Designing a nanobody against a bacterial peroxiredoxin

A phenylalanine, flanked by charged side chains, marks a patch on the thioredoxin-dependent peroxiredoxin from Gammaproteobacteria, and that patch was the site for the nanobody we will follow. All structures and binding outcomes here were computational predictions, and none was measured.

The target had this sequence: MINIGDKVENKTVLLTGNKQAHLHDFLDKYLVLYFYPKANTPGCTTESNDFNDLLENFQKLKVNILGASKDTLKRQENFKAKYGFRFDLIADEQEDLCHYFDVIKEKKNYGRTYLGIVRSTFLIDDKGILIHEWRNLRVKNHAQSVLDYISQI

The nanobody began as: QVQLVESGGGLVQAGGSLRLSCAASGRASSIAAVGWFRQAPGKEREIVGAISWGTGREYYADSVRGRVTISRDYAQNTVYLQMNSLKPEDTAVYYCAAATTGALRLMKRPSFYDYWGQGTQVTVSS

Predicted structure:
């Protein structure tokens, strides 16, 4: 399990556009990596649009944005294309990245228990160090709060 | 979907200048970065320069040191490559490419670009 202060492993990731890269290829001054439960659902769509709406503000602070879920590549590509996100989405179908960041947790839905992604965001610096995390978060104002945090450090 | 069309290629004498244009259409609002690449016969496609849309940060290959400038006309969704002090070694097919992310460390890689134009021939005579 990765903790704040640890160096994030340079994992291979599969991106929208059927592109393969390494996680550290996305480091600028900072990388914001956010996890959402399922592409093209209301909460995940709002969160992704919020990051996209603020993307220029993040870029002015030398911050890259990556989204991740365990959706298939096709679902991630459809999601990105439908809303015009100007950042890539990781298709973590095998859940390697999700387990590495420990975002898969026991959840309840209508009395049923299942394993799923808990909405989380990670801030990684230019040396690959995990410097902040938001776990079990609510979507409202989240993207703005990430931007505000980065602006103050 | 994004379509890219290059223009402005041609024959020019060494020491001359040429401006290439890349007109974007379709879902051009999804573009996060534009790169110019070139390919000489028998060689691999290589980066000439690139620009990140949101930040305006620019990258230029060492081989064109101070001789090229990338600019954008946002109203026309057009990107320009101004080339000065042209050399015979600059002879190549020049391609415009667009990516839907602007990660600086990846802008040199042709494989990271999602959309490509058909190319425009630049020939520099001695």
């Amino acid at each position: 399990m990765i903790n704040i202060g640890d160096k994030v492993e340079n994992k291979t990731v599969l991106l929208t556009g059927n592109k393969q890269a390494h996680l550290h290829d996305f480091l600028d001054k900072y990388l914001v990596l956010y996890f959402y439960p399922k592409a093209n659902t209301p909460g995940c769509t709002t969160e992704s649009n919020d990051f996209n709406d603020l993307l220029e503000n993040f870029q002015k602070l030398k911050v890259n944005i990556l989204g991740a879920s365990k959706d298939t590549l096709k679902r991630q590509e459809n999601f990105k294309a439908k809303y015009g996100f100007r950042f890539d989405l990781i298709a973590d179908e095998q859940e390697d990245l999700c387990h590495y960041f420990d975002v898969i947790k026991e959840k309840k839905n209508y009395g049923r228990t299942y394993l799923g992604i808990v909405r989380s965001t990670f801030l990684i610096d230019d040396k690959g160090i995990l410097i902040h995390e938001w776990r079990n978060l609510r979507v409202k104002n989240h993207a703005q709060s990430v931007l505000d945090y980065i602006s103050q450090i | 979907q994004v379509q890219l069309v290059e223009s402005g290629g041609g024959l020019v004498q060494a020491g001359g200048s040429l401006r290439l244009s890349c007109a974007a259409s379709g879902r051009a609002s999804s573009i996060a970065a534009v790169g110019w690449f070139r390919q000489a016969p028998g060689k691999e496609r290589e980066i000439v320069g690139a620009i990140s849309w949101g930040t305006g940060r620019e990258y230029y290959a060492d081989s064109v040191r101070g001789r090229v400038t990338i600019s954008r006309d946002y109203a026309q969704n057009t990107v320009y490559l101004q080339m000065n002090s042209l050399k015979p070694e600059d002879t190549a097919v020049y391609y415009c490419a667009a990516a839907t992310t602007g990660a600086l460390r990846l802008m040199k890689r042709p494989s990271f670009y999602d959309y490509w134009g058909q190319g425009t021939q630049v020939t520099v005579s001695s």

That phenylalanine, the target's Phe26, lay against Ala103 and Leu106 in the binder's CDR3 loop. Around it, the binder's Arg57, Arg109 and Asp114 formed salt bridges with the target's Asp28, Asp25 and Lys19, respectively. Residues are numbered sequentially along each chain, without an antibody scheme. Each candidate was built on the best design so far, the baseline, and compared with it.

The first candidate, S30E in CDR1, was predicted to bind more weakly. Ser30 had only grazed the target's Arg86. A glutamate might seem a natural partner for arginine, but the complex could not be modelled reliably, so nothing supported that pairing.

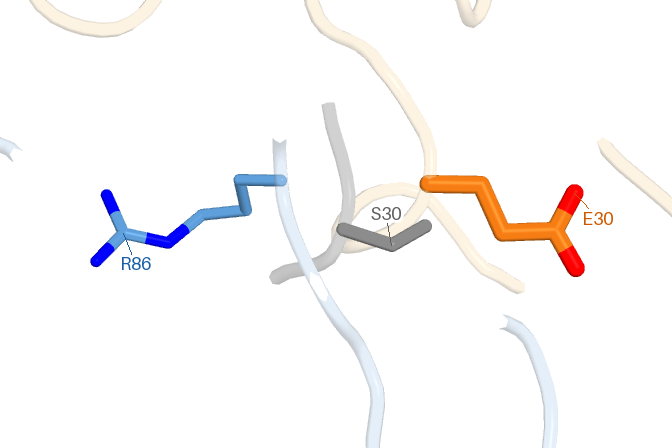
S30E is shown with the target's Arg86, the old side chain in gray, the new one in orange and the target residue in blue. These views use one predicted model apiece and draw its polar contacts as dashes; the discussion ignores those that don't recur across predictions.

A32P, in the same loop, was also expected to reduce affinity. Ala32 had likewise made only glancing contact with the target's Arg86, and the candidate found no dependable placement. Proline restricts the backbone and may have distorted the loop.

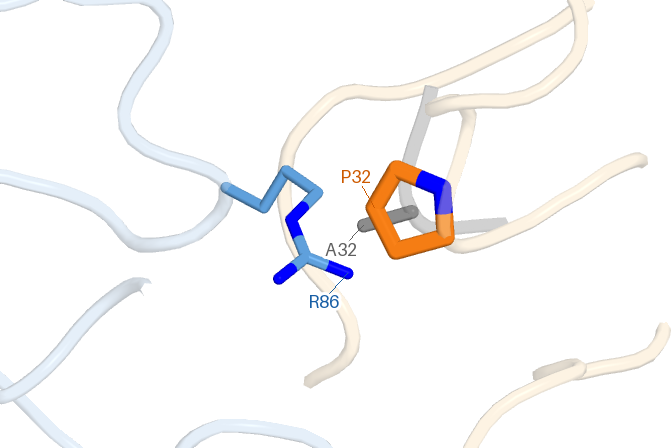
A32P is shown with the target's Arg86.

In CDR3, L106F was predicted to be very harmful. Leu106 had rested on the target's Asp25 and Phe26, whereas the candidate gave no trustworthy complex. Perhaps the larger, rigid ring fitted poorly there. The starting design remained the baseline.

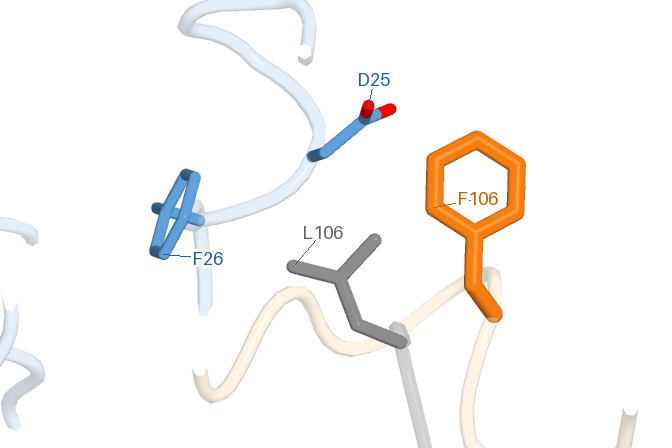
L106F appears beside the target's Asp25 and Phe26.

A103Y, also in CDR3, was predicted to boost binding. Alanine had touched the target's Phe26, while tyrosine extended the packing to Asn64 and Asp88 and hydrogen bonded to the backbone and side chain of Asp88. A ring with a polar tip plausibly suited this mixed surface. The nanobody shifted, its Arg105 gaining a bond to the target's Asp126 backbone while its Arg27, Thr100 and Thr101 gave up contacts. This became the baseline.

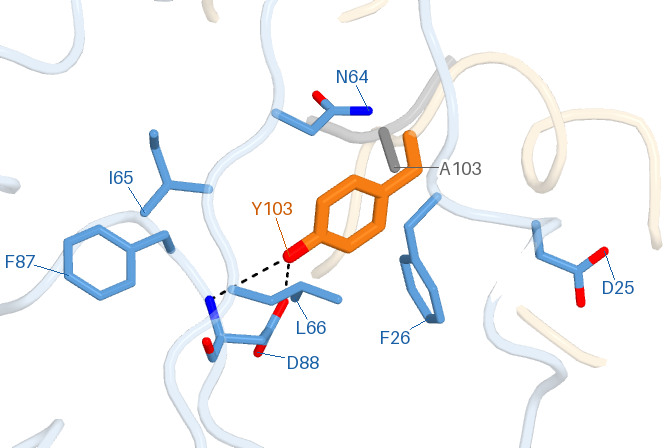
A103Y is shown among target residues including Phe26, Asn64 and Asp88.

The next candidate combined T101E and F112D in CDR3 and was predicted to bind far more weakly. Thr101 had brushed the target's Lys19 and Asp88, while Phe112 had lain against the target's Lys19 and Ala21, its backbone bonding to Lys19. No reliable complex emerged. Repulsion from Asp88 or the loss of aromatic packing could have mattered, but neither replacement could be blamed alone.

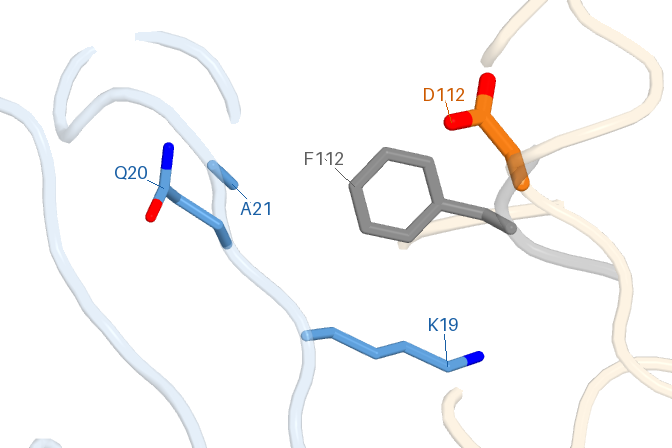
F112D is laid onto the earlier design's pose, beside the target's Lys19, Gln20 and Ala21.

L106F, now tried alongside Tyr103, was predicted to diminish binding sharply. The ring met the target's Asp25 and Phe26, just as leucine had, but the nanobody moved. Despite some gains elsewhere, its Arg57 and Arg105 lost packing on the target's Lys62 and Leu27, and Tyr103 lost its bond to the Asp88 side chain. The extra bulk apparently came at a cost to the surrounding interface.

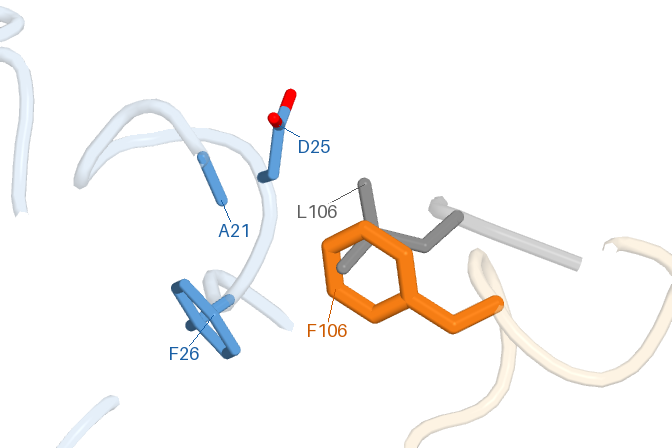
L106F is shown with the target's Ala21, Asp25 and Phe26.

Y103F was expected to reduce affinity greatly. The binder's tyrosine had packed against the target's Phe26, Asn64 and Asp88 and hydrogen bonded to Asp88, but with phenylalanine the nanobody could not be placed with confidence. Since the two side chains differ only by a hydroxyl, that group's hydrogen bonding probably mattered. Tyrosine stayed.

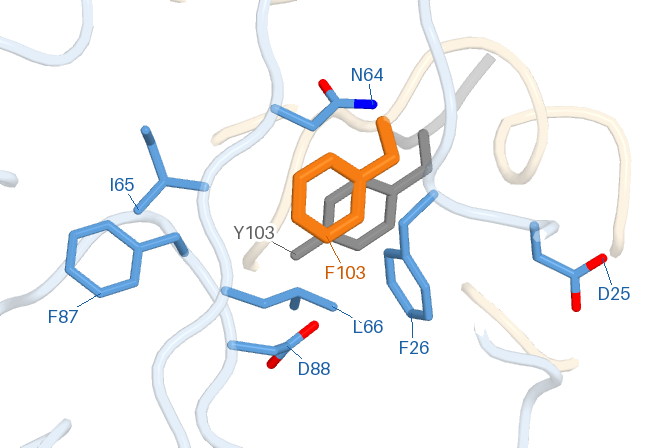
Y103F appears among target residues including Phe26, Asn64 and Asp88.

In CDR2, G54L was predicted to be helpful. Glycine had made no lasting contact, whereas leucine reached the target's Leu55 and Arg86, plausibly covering nonpolar surface on both. As the nanobody resettled, its Ala32 met Arg86 and its Thr101 met the target's Phe87 and Asp88. The bonds from Tyr103 to the Asp88 side chain and from Arg105 to the Asp126 backbone disappeared, suggesting that neither was essential. Leu54 joined the baseline.

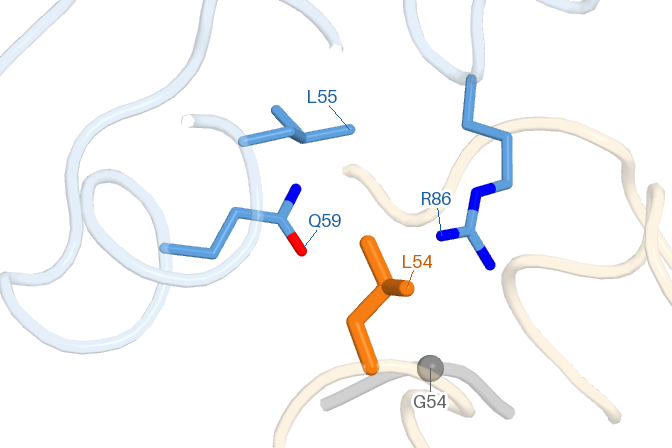
G54L is shown with the target's Leu55, Gln59 and Arg86.

Next door, T55R was predicted to be strongly harmful. Threonine had leaned on the target's Gln59, and arginine instead formed a salt bridge with the target's Asp28. Although Tyr103 regained its bond to Asp88, the binder's Leu54 and Ala32 lost their packing around the target's Leu55 and Arg86. The new salt bridge apparently could not make up for that.

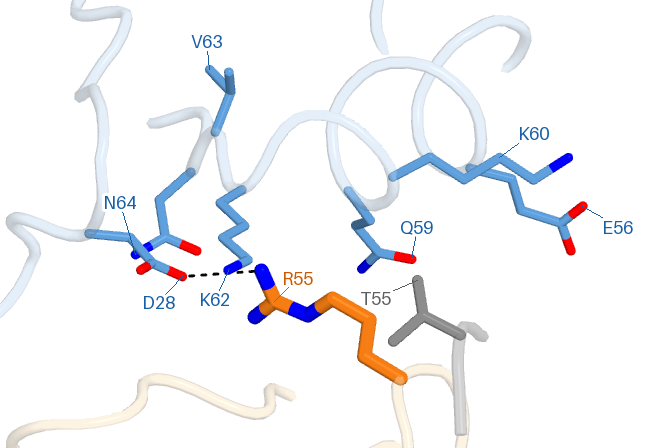
T55R is shown among target residues including Asp28, Gln59 and Lys62.

Back in CDR3, T101Q was predicted to diminish binding. Threonine had sat against the target's Phe87 and Asp88. Glutamine left Phe87 but hydrogen bonded to the target's Lys19, Asp88 and Thr16 backbone, and the binder's Tyr103 and Arg105 recovered their lost bonds. Yet Leu54 and Ala32 again lost their packing, which may have outweighed these polar gains.

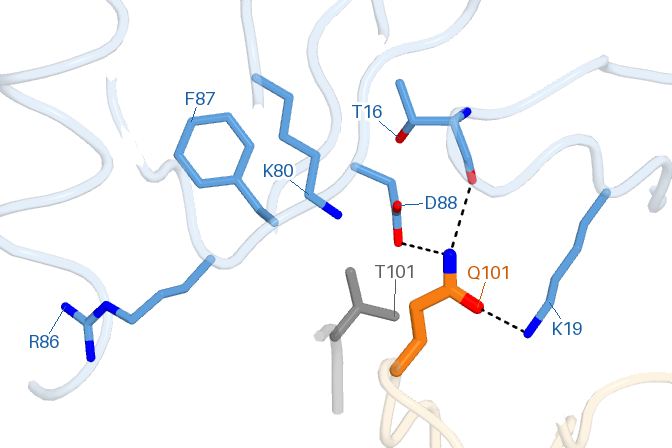
T101Q appears with target residues including Thr16, Lys19, Phe87 and Asp88.

At the same position, T101S was expected to enhance affinity greatly. Serine kept the contact with the target's Phe87 and exchanged packing on Asp88 for a hydrogen bond, while the backbone of the binder's Thr100 bonded to the target's Lys80. Being smaller than threonine or glutamine, serine probably supplied a polar partner without crowding the interface. It was carried forward.

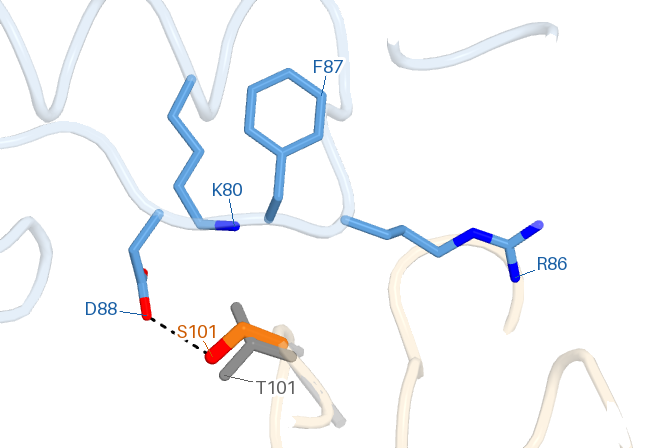
T101S is shown with the target's Lys80, Arg86, Phe87 and Asp88.

The candidate with I31D in CDR1 was predicted to bind much more weakly. The backbone of Ile31 had hydrogen bonded to the target's Arg86, but aspartate held no stable contact. The binder's Thr55 and Arg57 also slipped off the target's Lys60 and Lys62. Isoleucine may have helped to keep the loop in shape.

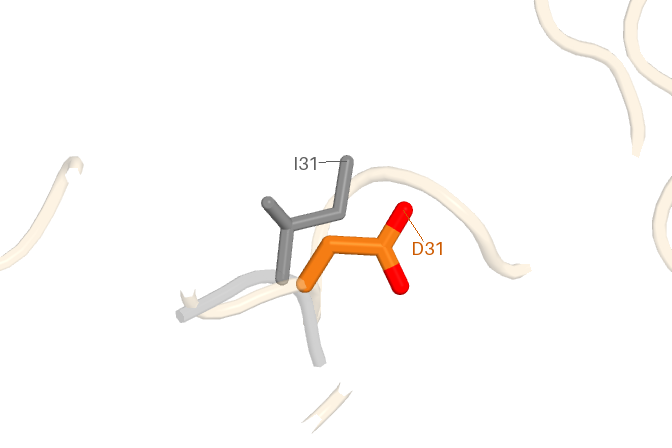
I31D is shown with no target residue near enough to draw.

S111G, in CDR3, was predicted to be harmless, leaving binding about the same. Serine and glycine each only skimmed the target's Lys19, so there seemed little to gain or lose. The baseline kept serine.

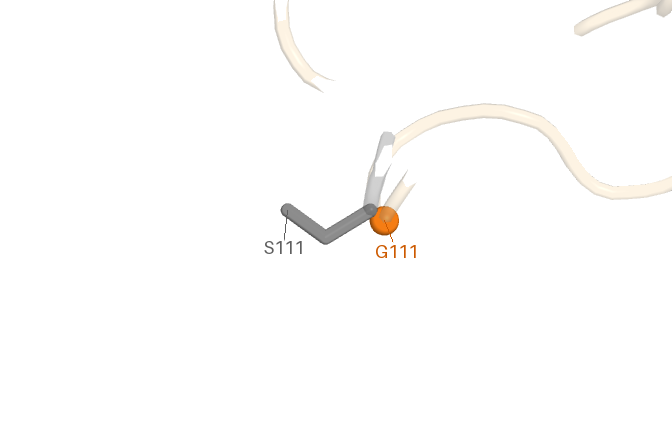
S111G appears without target residues, as none lay close enough.

Together, A28T in CDR1 and S52Q in CDR2 were predicted to boost binding. Ala28 had lacked a steady contact, and threonine just reached the target's Arg86. Ser52 had grazed the target's Gln59, and the longer glutamine settled against it. That packing offered a possible explanation, but neither replacement was tested alone. Both entered the baseline.

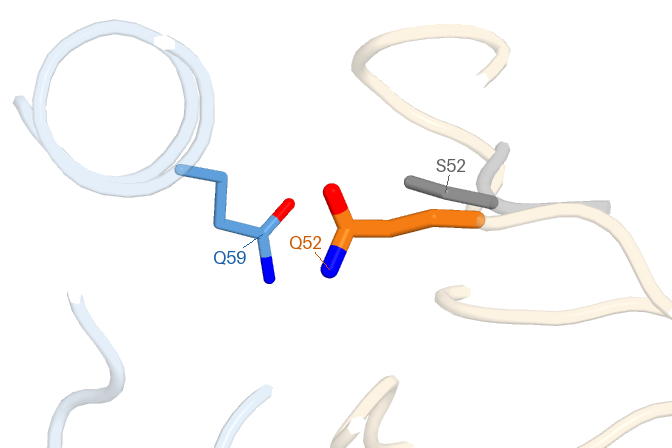
S52Q is shown with the target's Gln59.

With R105A in CDR3, affinity was expected to stay essentially unchanged. Arginine had bonded to the backbone of the target's His24 and Leu27 and lain along Asp25 and Leu27, while alanine scarcely reached Asp25. The contacts did not explain why this loss cost so little. The baseline retained arginine.

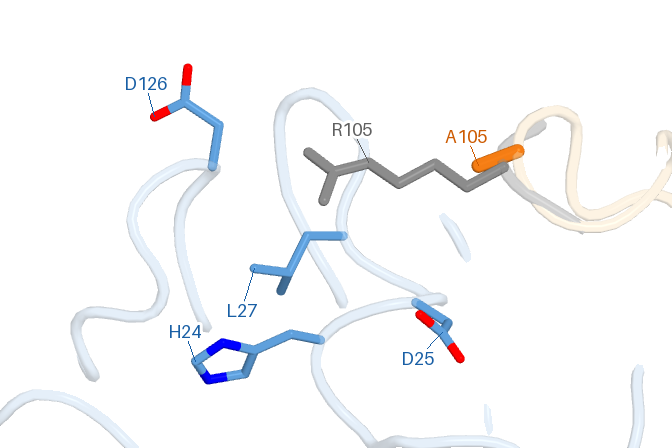
R105A is shown with the target's His24, Asp25, Leu27 and Asp126.

A32E, in CDR1, was predicted to be harmful. Glutamate rested on the target's Arg86 as alanine had, without forming a salt bridge. The binder's Ser29 and Ile31 lost their backbone bonds to Arg86, and its Leu54 traded Arg86 for the target's Gln59. Like proline earlier, glutamate may have disturbed a loop arrangement that alanine allowed.

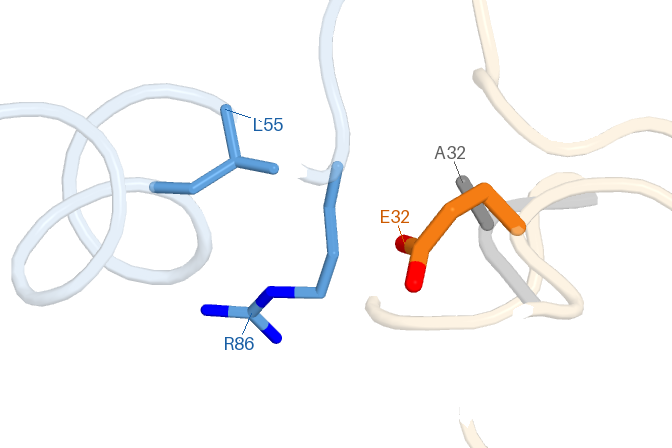
A32E appears beside the target's Leu55 and Arg86.

The best design overall carried A28T, S52Q, G54L, T101S and A103Y. It was predicted to bind far more tightly than the starting nanobody, with a confidently modelled interface.

Its sequence was: QVQLVESGGGLVQAGGSLRLSCAASGRTSSIAAVGWFRQAPGKEREIVGAIQWLTGREYYADSVRGRVTISRDYAQNTVYLQMNSLKPEDTAVYYCAAATSGYLRLMKRPSFYDYWGQGTQVTVSS

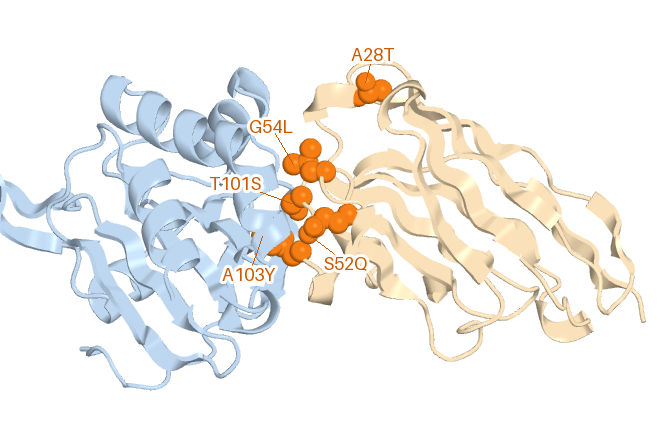
The whole final complex is shown with the target in pale blue, the binder in pale orange and the side chains that differ from the start as orange spheres.

So what did this target want from a binder? In CDR3, the predictions favored tyrosine at 103, with its ring against the target's Phe26, Asn64, Phe87 and Asp88 and its hydroxyl bonding to the backbone of Ile65 and Asp88. They preferred leucine at 106 beside Phe26, and a small hydrogen-bonding serine at 101 facing Asp88. The binder's Phe112 and the salt bridges to the target's Lys19, Asp25 and Asp28 remained, although their separate contributions were untested.

In the other loops, the predictions favored a nonpolar leucine at 54 against the target's Leu55 and Arg86, threonine at 55 against Gln59, and Thr28 with Gln52 as a pair. They also favored keeping Ile31 and Ala32, so that CDR1 met the target's Arg86 through backbone hydrogen bonds and close packing. They argued against acidic side chains at binder positions 30 to 32, proline at 32, phenylalanine at 103 or 106, and long side chains at 55 or 101, where new polar contacts came at the expense of packing elsewhere.